The starting design is a nanobody that sets all three of its CDR loops against a mostly helical face of its target, a bacterial transposase IS200-like domain-containing protein.

Target sequence: MPGPLHFSRRNLPHFRLDGASYFITWRLHPTQKELSETERDGVVAILRRFEGHRYRLHGYVVMNDHVHVMVEAVEPWRLHQILHSWKSFSAYTLQRRYGRLGSVWQDESFDRVIRDEAEYAEKRTYILNNPAKRWPNMAGYPWVWAVGE

Starting nanobody: EVQLQASGGGLVQAGGSLRLSCAASGRTFDIVETAWFRQAPGKEREFVTAIQLIVDFTSYTDSVKGRFTISRDNAKNTVYLEMNSLKPEDTAVYYCATRDLDSISPDYEVKDFDYWGQGTQVTVSS

Backbone model:
């Protein structure tokens, strides 16, 4: 059910014209060591590779052991294809370049349709604040971004 | 459609060097990895080396490590293979191939690559 478009038409153009946006989370397999800084660079590069062509990113954070993304699929691509490609290619990269063994990511991923402006703002804020919540004394976390930053 | 043009082959004496080029044209935006394969007479086409274009890393088959170097020039949509210390057993037709994100796998098999160039002959004499 769409949110109150009257209040938020200028703030939610993506819901009206570009299709549904999703909030997605996936996690490292419990057997894996935390992602290094260079590994997080690689995951960000993979997330950004087809931005504007297969999907439009609204935000992301690559944490030490999990990833959150706000994303809008672009036709004809579907969310599950995009997520599968991100997880498959990043697992391949982590295994081949960084020597990881076994399953890199947990098989399960969580996704949720973002239905209105309030939920969009909540998830955007959640993504942007995630590093400070985890590491309150860290200055500048490079692997986080959202539209309007 | 992606079109690939492989060039730079030739005849060289053992210990010599050659530089191969693989120029890509067409819908090159989707390319995420470029590889070189080779096929000696009577043998199956085999993997030689690859370069991943997103995180910029390379893979080599054991027999060429330390002698061959793969590199890229994104402005020209071209991948290079510098072959040094060439041996007669490097004699083969060399093919470049590319794959997109949806074809990525841990394997470097012929079936895993989407587009192929025509080969360029490398002959290394004793």
């Amino acid at each position: 059910m769409p949110g109150p478009l009257h209040f938020s038409r200028r703030n939610l153009p993506h819901f009206r014209l570009d299709g549904a946006s999703y909030f997605i989370t996936w996690r490292l397999h419990p057997t894996q060591k935390e992602l290094s800084e260079t590994e997080r660079d690689g995951v960000v590069a993979i997330l950004r590779r087809f931005e504007g062509h297969r999907y439009r990113l609204h935000g992301y954070v690559v944490m030490n052991d999990h990833v959150h993304v706000m994303v809008e699929a672009v036709e004809p691509w579907r969310l599950h294809q995009i997520l599968h490609s991100w997880k498959s290619f990043s697992a391949y990269t982590l295994q081949r370049r960084y020597g990881r063994l076994g399953s890199v990511w947990q098989d399960e991923s969580f996704d949720r349709v973002i239905r209105d402006e309030a939920e969009y703002a909540e998830k955007r804020t959640y993504i942007l604040n995630n590093p400070a919540k985890r590491w309150p004394n860290m200055a500048g976390y490079p692997w986080v971004w959202a539209v309007g930053e | 459609e992606v079109q690939l043009q492989a060039s730079g082959g030739g005849l060289v004496q053992a210990g010599g060097s050659l530089r191969l080029s693989c120029a890509a044209s067409g819908r090159t935006f989707d390319i995420v990895e470029t590889a070189w394969f080779r096929q000696a007479p009577g043998k199956e086409r085999e993997f030689v080396t690859a370069i991943q274009l997103i995180v910029d890393f390379t893979s080599y088959t054991d027999s060429v490590k330390g002698r061959f170097t793969i590199s890229r020039d994104n402005a020209k949509n071209t991948v290079y293979l510098e072959m040094n210390s060439l041996k007669p057993e490097d004699t083969a037709v060399y093919y470049c191939a590319t794959r997109d994100l949806d074809s990525i796998s841990p394997d470097y098999e012929v079936k895993d690559f989407d587009y192929w160039g025509q080969g360029t002959q490398v002959t290394v004499s004793s």

However plausible they look, the structures and binding effects here are all computed, not measured. Numbering runs sequentially along each chain, with no antibody scheme.

Binder residues F29, V32, I54 and L101 cover a hydrophobic patch around target I46, F50 and F89. On one side, binder F57 lies against target Y92, R96 and R97. On the other, binder D102 forms a salt bridge with target R54. Each candidate is built on the best design so far and compared with it, and only improvements carry forward.

## Positions 31 and 54

In the model, do I31->V and I54->V tighten or loosen the complex? They tighten it, and both carry forward.

Each replacement removes one carbon. Binder V31 keeps the backbone hydrogen bond to target R49, and V54 still touches target A45, I46, R49 and F89. Binder D30 and V55 gain contacts with target F50 and I46, respectively. Smaller side chains may let the loops settle closer, though neither replacement can be credited alone.

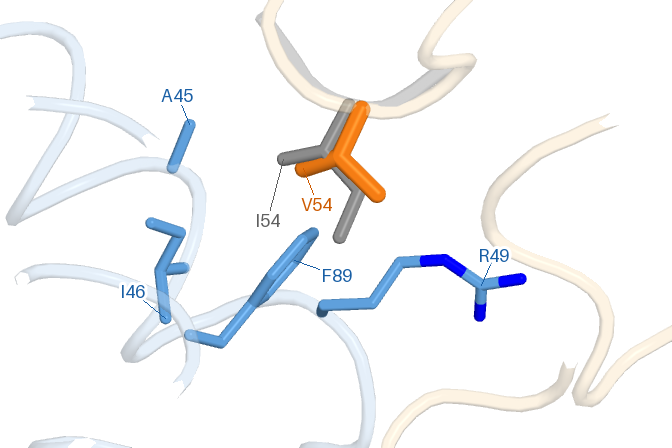
I54->V beside target A45, I46, R49 and F89, with the old side chain gray, the new one orange and target residues blue. Dashes in these pictures mark polar contacts in a single prediction; the text follows the consensus of the predictions, so the two can differ.

## Position 30

Is predicted binding diminished in the D30->T candidate? No, it is about the same, so D30 stays.

The aspartate rests against target F50, whereas threonine only grazes R49 and F50. Binder Y108 gains a hydrogen bond to target R96, which may offset the lost packing.

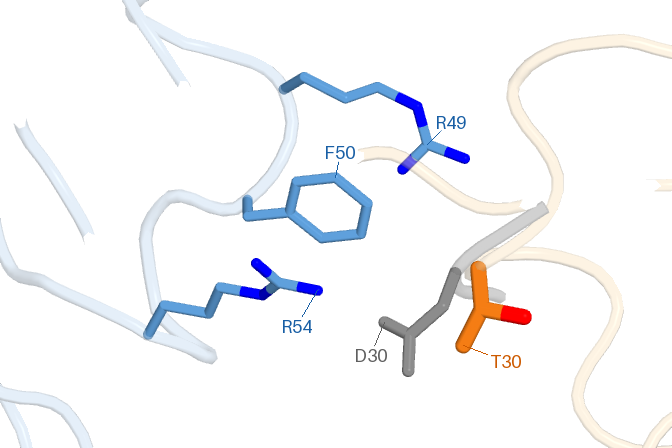
D30->T near target R49, F50 and R54.

## Positions 54 and 57

Are V54->N and F57->N tolerated without loss of predicted affinity? No, the loss is large.

The model cannot place this candidate reliably. Binder V54 had covered the hydrophobic patch, and F57 had spanned target Y92, T93, R96 and R97. Small, polar asparagines probably replace that packing poorly, but their effects cannot be separated.

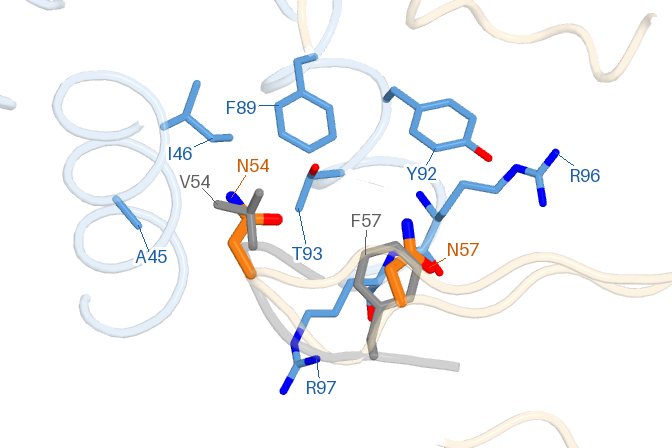
V54->N and F57->N with target A45, I46, F89, Y92, T93, R96 and R97.

## Positions 55 and 57

Before V55->I and F57->Y go on an order sheet, are they expected to hurt binding? Yes, badly.

At binder position 55, isoleucine trades target I46 for packing and a backbone hydrogen bond with R97. The tyrosine hydrogen-bonds to the backbone of target R96 but loses Y92 and T93. The new bonds apparently fail to repay the lost packing.

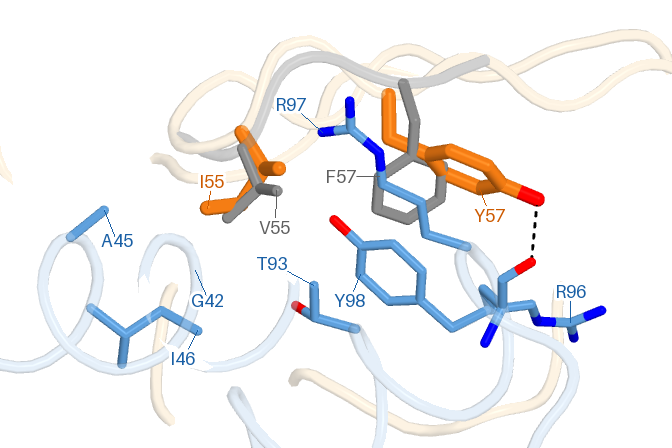
V55->I and F57->Y among target G42, I46, T93, R96 and R97.

## Positions 29, 56 and 102

Are F29->L, D56->T and D102->H together favourable or unfavourable for predicted binding? Strongly unfavourable.

No dependable pose emerges. Binder F29 had rested on target F50 and H53, D102 had bonded to target R54 and S85, and D56 had no lasting contact. Losing both an aromatic ring and a complementary charge is a plausible cause.

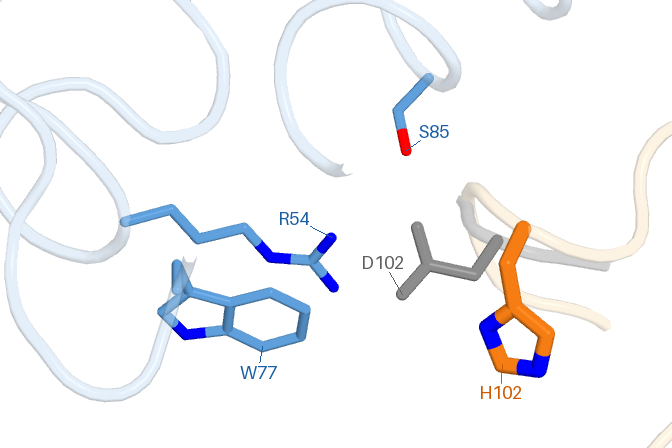
D102->H, laid onto the earlier design's pose, near target R54, W77 and S85.

## Positions 104 and 108

Do I104->T and Y108->G tighten or loosen the modelled complex? Neither; it is essentially unchanged, and they are not kept.

Binder position 104 gives up packing against target F89 and Y92 and just brushes H84. Position 108 loses its hydrogen bond to target Y92 and its packing against R96. Binder R99 and S59 pick up hydrogen bonds to those two residues, respectively, which may compensate.

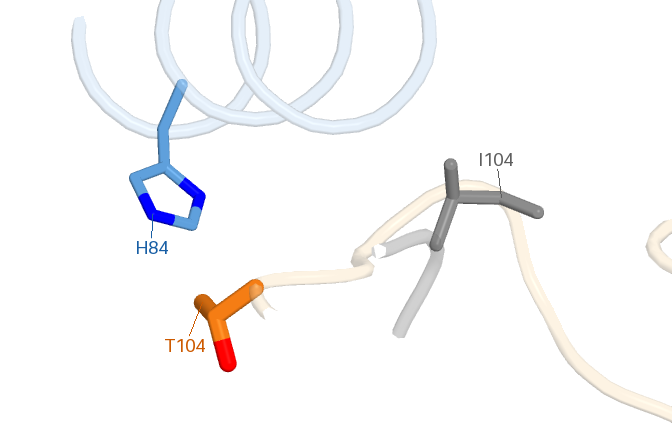
I104->T near target H84, with the old binder laid onto the new pose.

## Positions 52, 101 and 110

Is predicted binding diminished by Q52->N, L101->Q and V110->P? No, it is enhanced, and all three join the best design so far.

Binder N52 still meets target F89 but drops the hydrogen bond to T93. Q101 lies against target F50, S85 and F89, just as leucine did, and position 110 has no steady contact before or after. These contacts do not explain the gain.

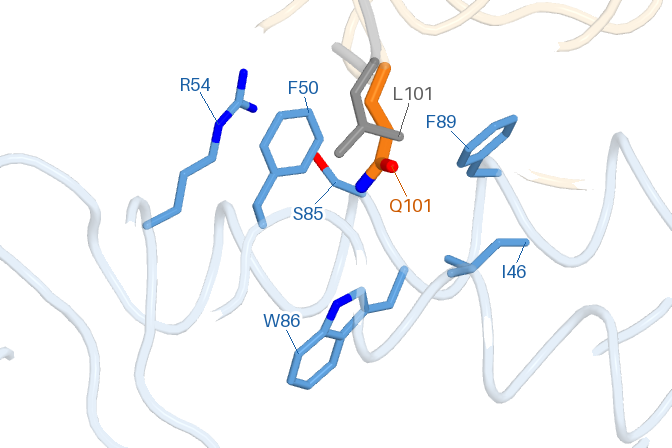
L101->Q among target I46, F50, R54, S85, W86 and F89.

## Position 102

Is D102->E tolerated without loss of predicted affinity? Yes, it even improves, and E102 carries forward.

By this stage, binder D102 only hydrogen-bonds to target S85. Glutamate keeps that bond, restores the salt bridge to target R54 and adds packing against W77. Its extra methylene probably gives the same charge the reach to serve both polar partners.

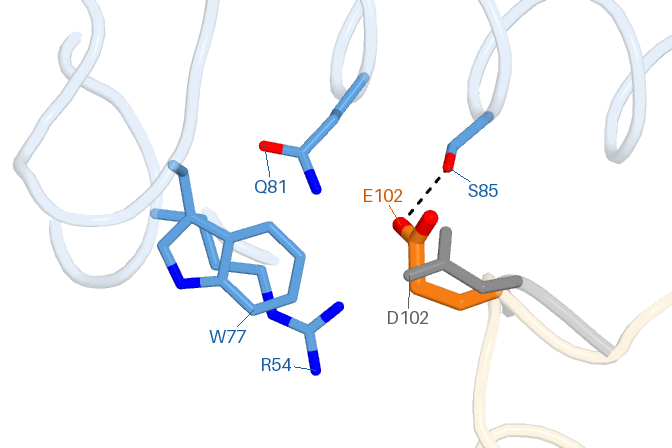
D102->E with target R54, W77, Q81 and S85.

## Position 100

Before anyone orders D100->T, is it predicted to hurt binding? Yes, severely.

Binder D100 also forms a salt bridge with target R54, while neutral threonine finds no stable partner. Binder N52 slips off target F89 too. This lone replacement suggests that the charge at 100 matters even with E102 nearby.

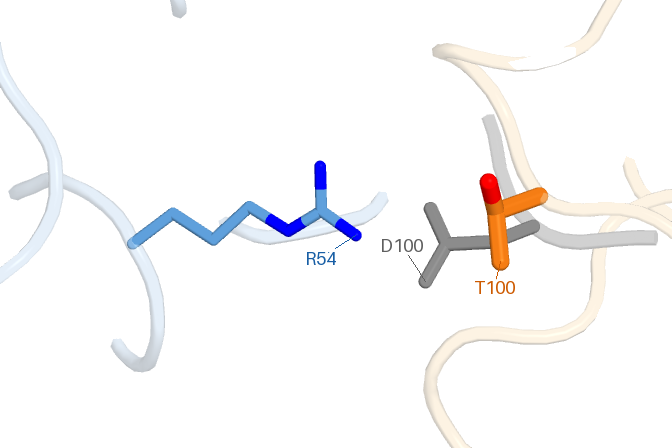
D100->T beside target R54.

## Positions 32, 105 and 108

Are V32->I, S105->G and Y108->S favourable or unfavourable for computed binding? Unfavourable.

Binder I32 adds target R49 to valine's contacts with F50 and F89, and position 105 still only skims target Y92. S108 loses tyrosine's hydrogen bond to target Y92 and its packing against Y92 and R96. That may contribute, but an earlier candidate tolerated losing Y108, so the blame is uncertain.

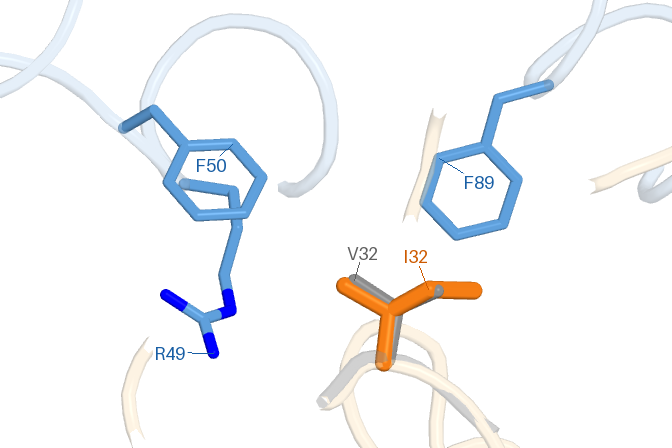
V32->I near target R49, F50 and F89.

## Positions 54, 55 and 102

In the model, do V54->I, V55->F and E102->H tighten or loosen the complex? They loosen it.

Binder F55 spreads onto target A45 and F89, but I54 loses target A45 and I46. H102 touches only target Q81, giving up R54, W77 and S85. Extra bulk in CDR2 seemingly cannot make up for these losses.

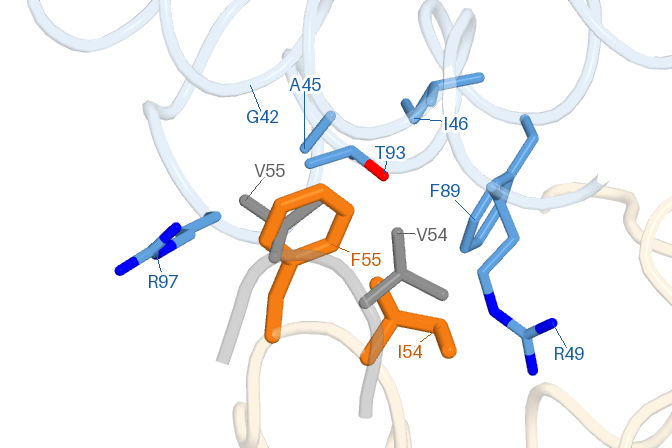
V55->F and V54->I with target G42, A45, I46, R49, F89, T93 and R97.

## Positions 29, 99 and 100

Is predicted binding diminished in the candidate with F29->S, R99->L and D100->Y? Yes, greatly.

Its placement is too uncertain to read new contacts. The replacements remove the ring against target F50 and H53, a hydrogen bond to Y92 and a salt bridge to R54. Given D100->T, the last loss might suffice.

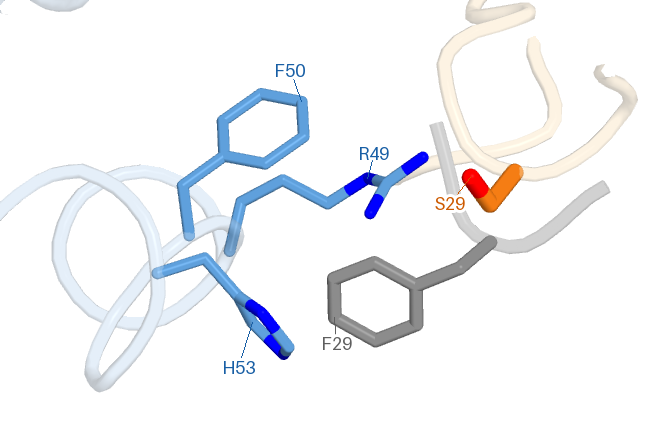
F29->S near target R49, F50 and H53.

## Position 105

Is S105->P tolerated without loss of computed affinity? No, it falls sharply.

The serine hardly touches target Y92, yet with proline the model finds no convincing pose. Direct contacts do not explain this. Proline restricts the backbone and removes its amide hydrogen, so it may distort CDR3.

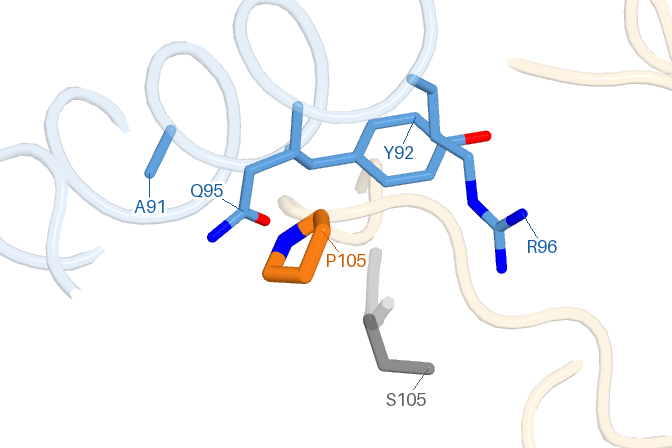
S105->P, laid onto the earlier design's pose, near target A91, Y92, Q95 and R96.

## Position 57

If F57->I goes on the order sheet, should we expect binding to suffer? Yes, heavily.

Phenylalanine spans target Y92, T93, R96 and R97, whereas isoleucine reaches only R97. Hydrophobicity alone appears insufficient. A broad, flat ring probably suits the long arginine side chains and this stretch of helix better than a branched chain does.

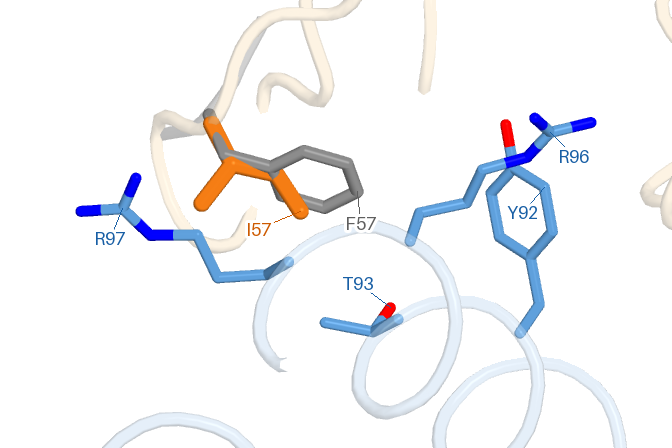
F57->I with target Y92, T93, R96 and R97.

## Positions 29, 57 and 102

Are F29->D, F57->V and E102->I favourable or unfavourable for modelled binding? Very unfavourable.

There is no trustworthy pose to inspect. Gone are the rings that met target F50 and Y92, along with the acid that paired with target R54. Any of these losses could contribute.

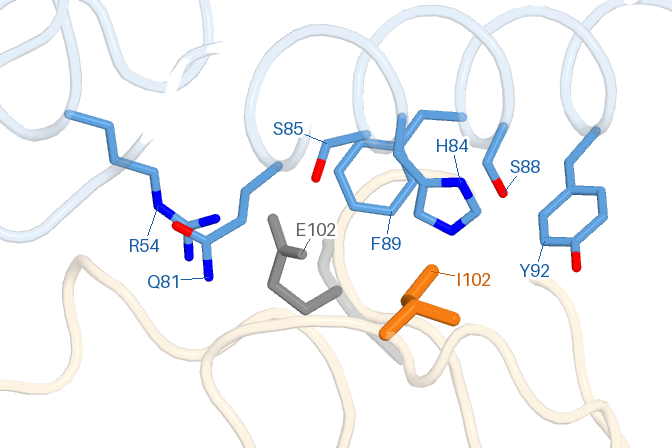
E102->I near target R54, Q81, H84, S85 and F89.

## Positions 29 and 57

Do F29->P and F57->V tighten or loosen the computed complex? They loosen it greatly.

Binder P29 retains the backbone hydrogen bond to target R49 but leaves F50 and H53. V57 keeps target R96 and R97 but loses Y92 and T93. That echoes F57->I, so the separate cost at position 29 is unknown.

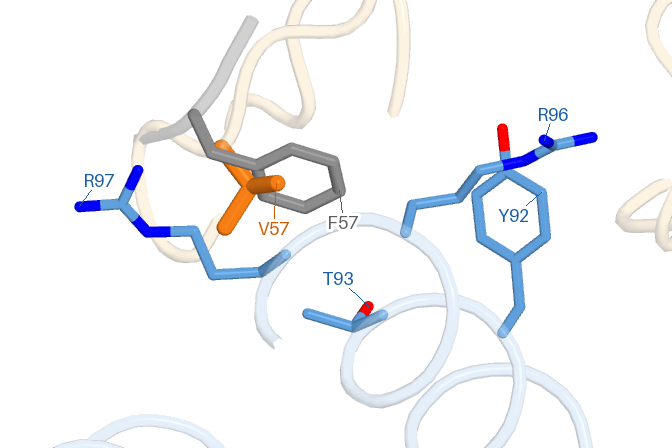
F57->V beside target Y92, T93, R96 and R97.

## Positions 30, 57 and 108

Is predicted binding diminished with D30->M, F57->Y and Y108->D? Yes, by a wide margin.

Binder D108 gains a salt bridge to target R96 but loses Y92. Salt bridges to target R54 vanish from binder positions 30 and 100. Y57 again bonds to the backbone of target R96 while leaving Y92 and T93, hinting that its hydroxyl draws the ring out of place.

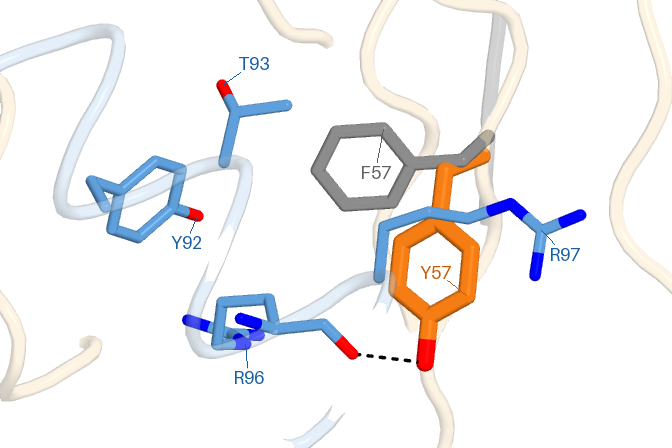
F57->Y with target Y92, T93, R96 and R97.

## Position 100 revisited

Is D100->I tolerated without loss of predicted affinity? No, much is lost.

Isoleucine exchanges the salt bridge to target R54 for packing against W77, and the pose shifts. Binder D30 loses target R54, and binder E33 loses target Y92. As with threonine, the missing charge is the likely cause, despite new packing by binder V54 and V55.

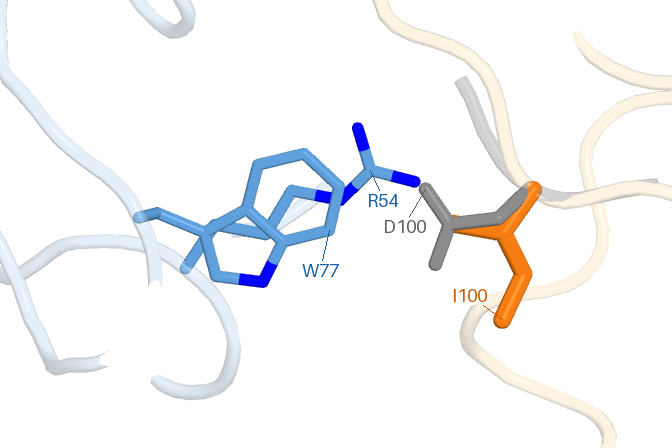
D100->I near target R54 and W77, with the old binder laid onto the new pose.

## What this target wants

The best design overall is the D102->E candidate, which also carries I31->V, Q52->N, I54->V, L101->Q and V110->P. It is predicted to bind far better than the start, with a confidently modelled interface.

Final sequence: EVQLQASGGGLVQAGGSLRLSCAASGRTFDVVETAWFRQAPGKEREFVTAINLVVDFTSYTDSVKGRFTISRDNAKNTVYLEMNSLKPEDTAVYYCATRDQESISPDYEPKDFDYWGQGTQVTVSS

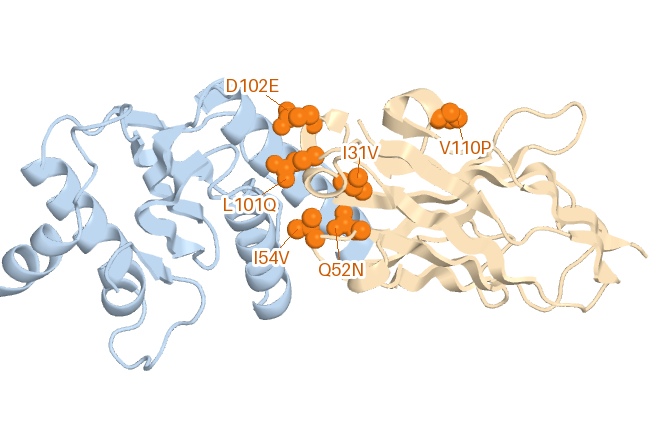
The whole final complex, with the target pale blue, the binder pale orange and side chains that differ from the start as orange spheres.

The predictions favour acidic side chains around target R54, supplied by binder D30, D100 and E102. Single replacements support aspartate at 100 and the longer glutamate at 102. Position 30 accepts threonine in an earlier design, where it has no salt bridge to lose.

They also favour phenylalanine at binder position 57, across target Y92, T93, R96 and R97. Over the hydrophobic patch, they lean toward binder F29 and compact valines at 32, 54 and 55, though that evidence comes from combined replacements. Polar Q101 fits there too, and binder positions 104 and 108 look more negotiable.

The models argue against removing the charge at binder position 100, putting proline at 105, or exchanging F57 for a branched side chain or, less certainly, tyrosine. In these predictions, a new contact elsewhere does not repay losing the D100 salt bridge or the full span of the F57 ring.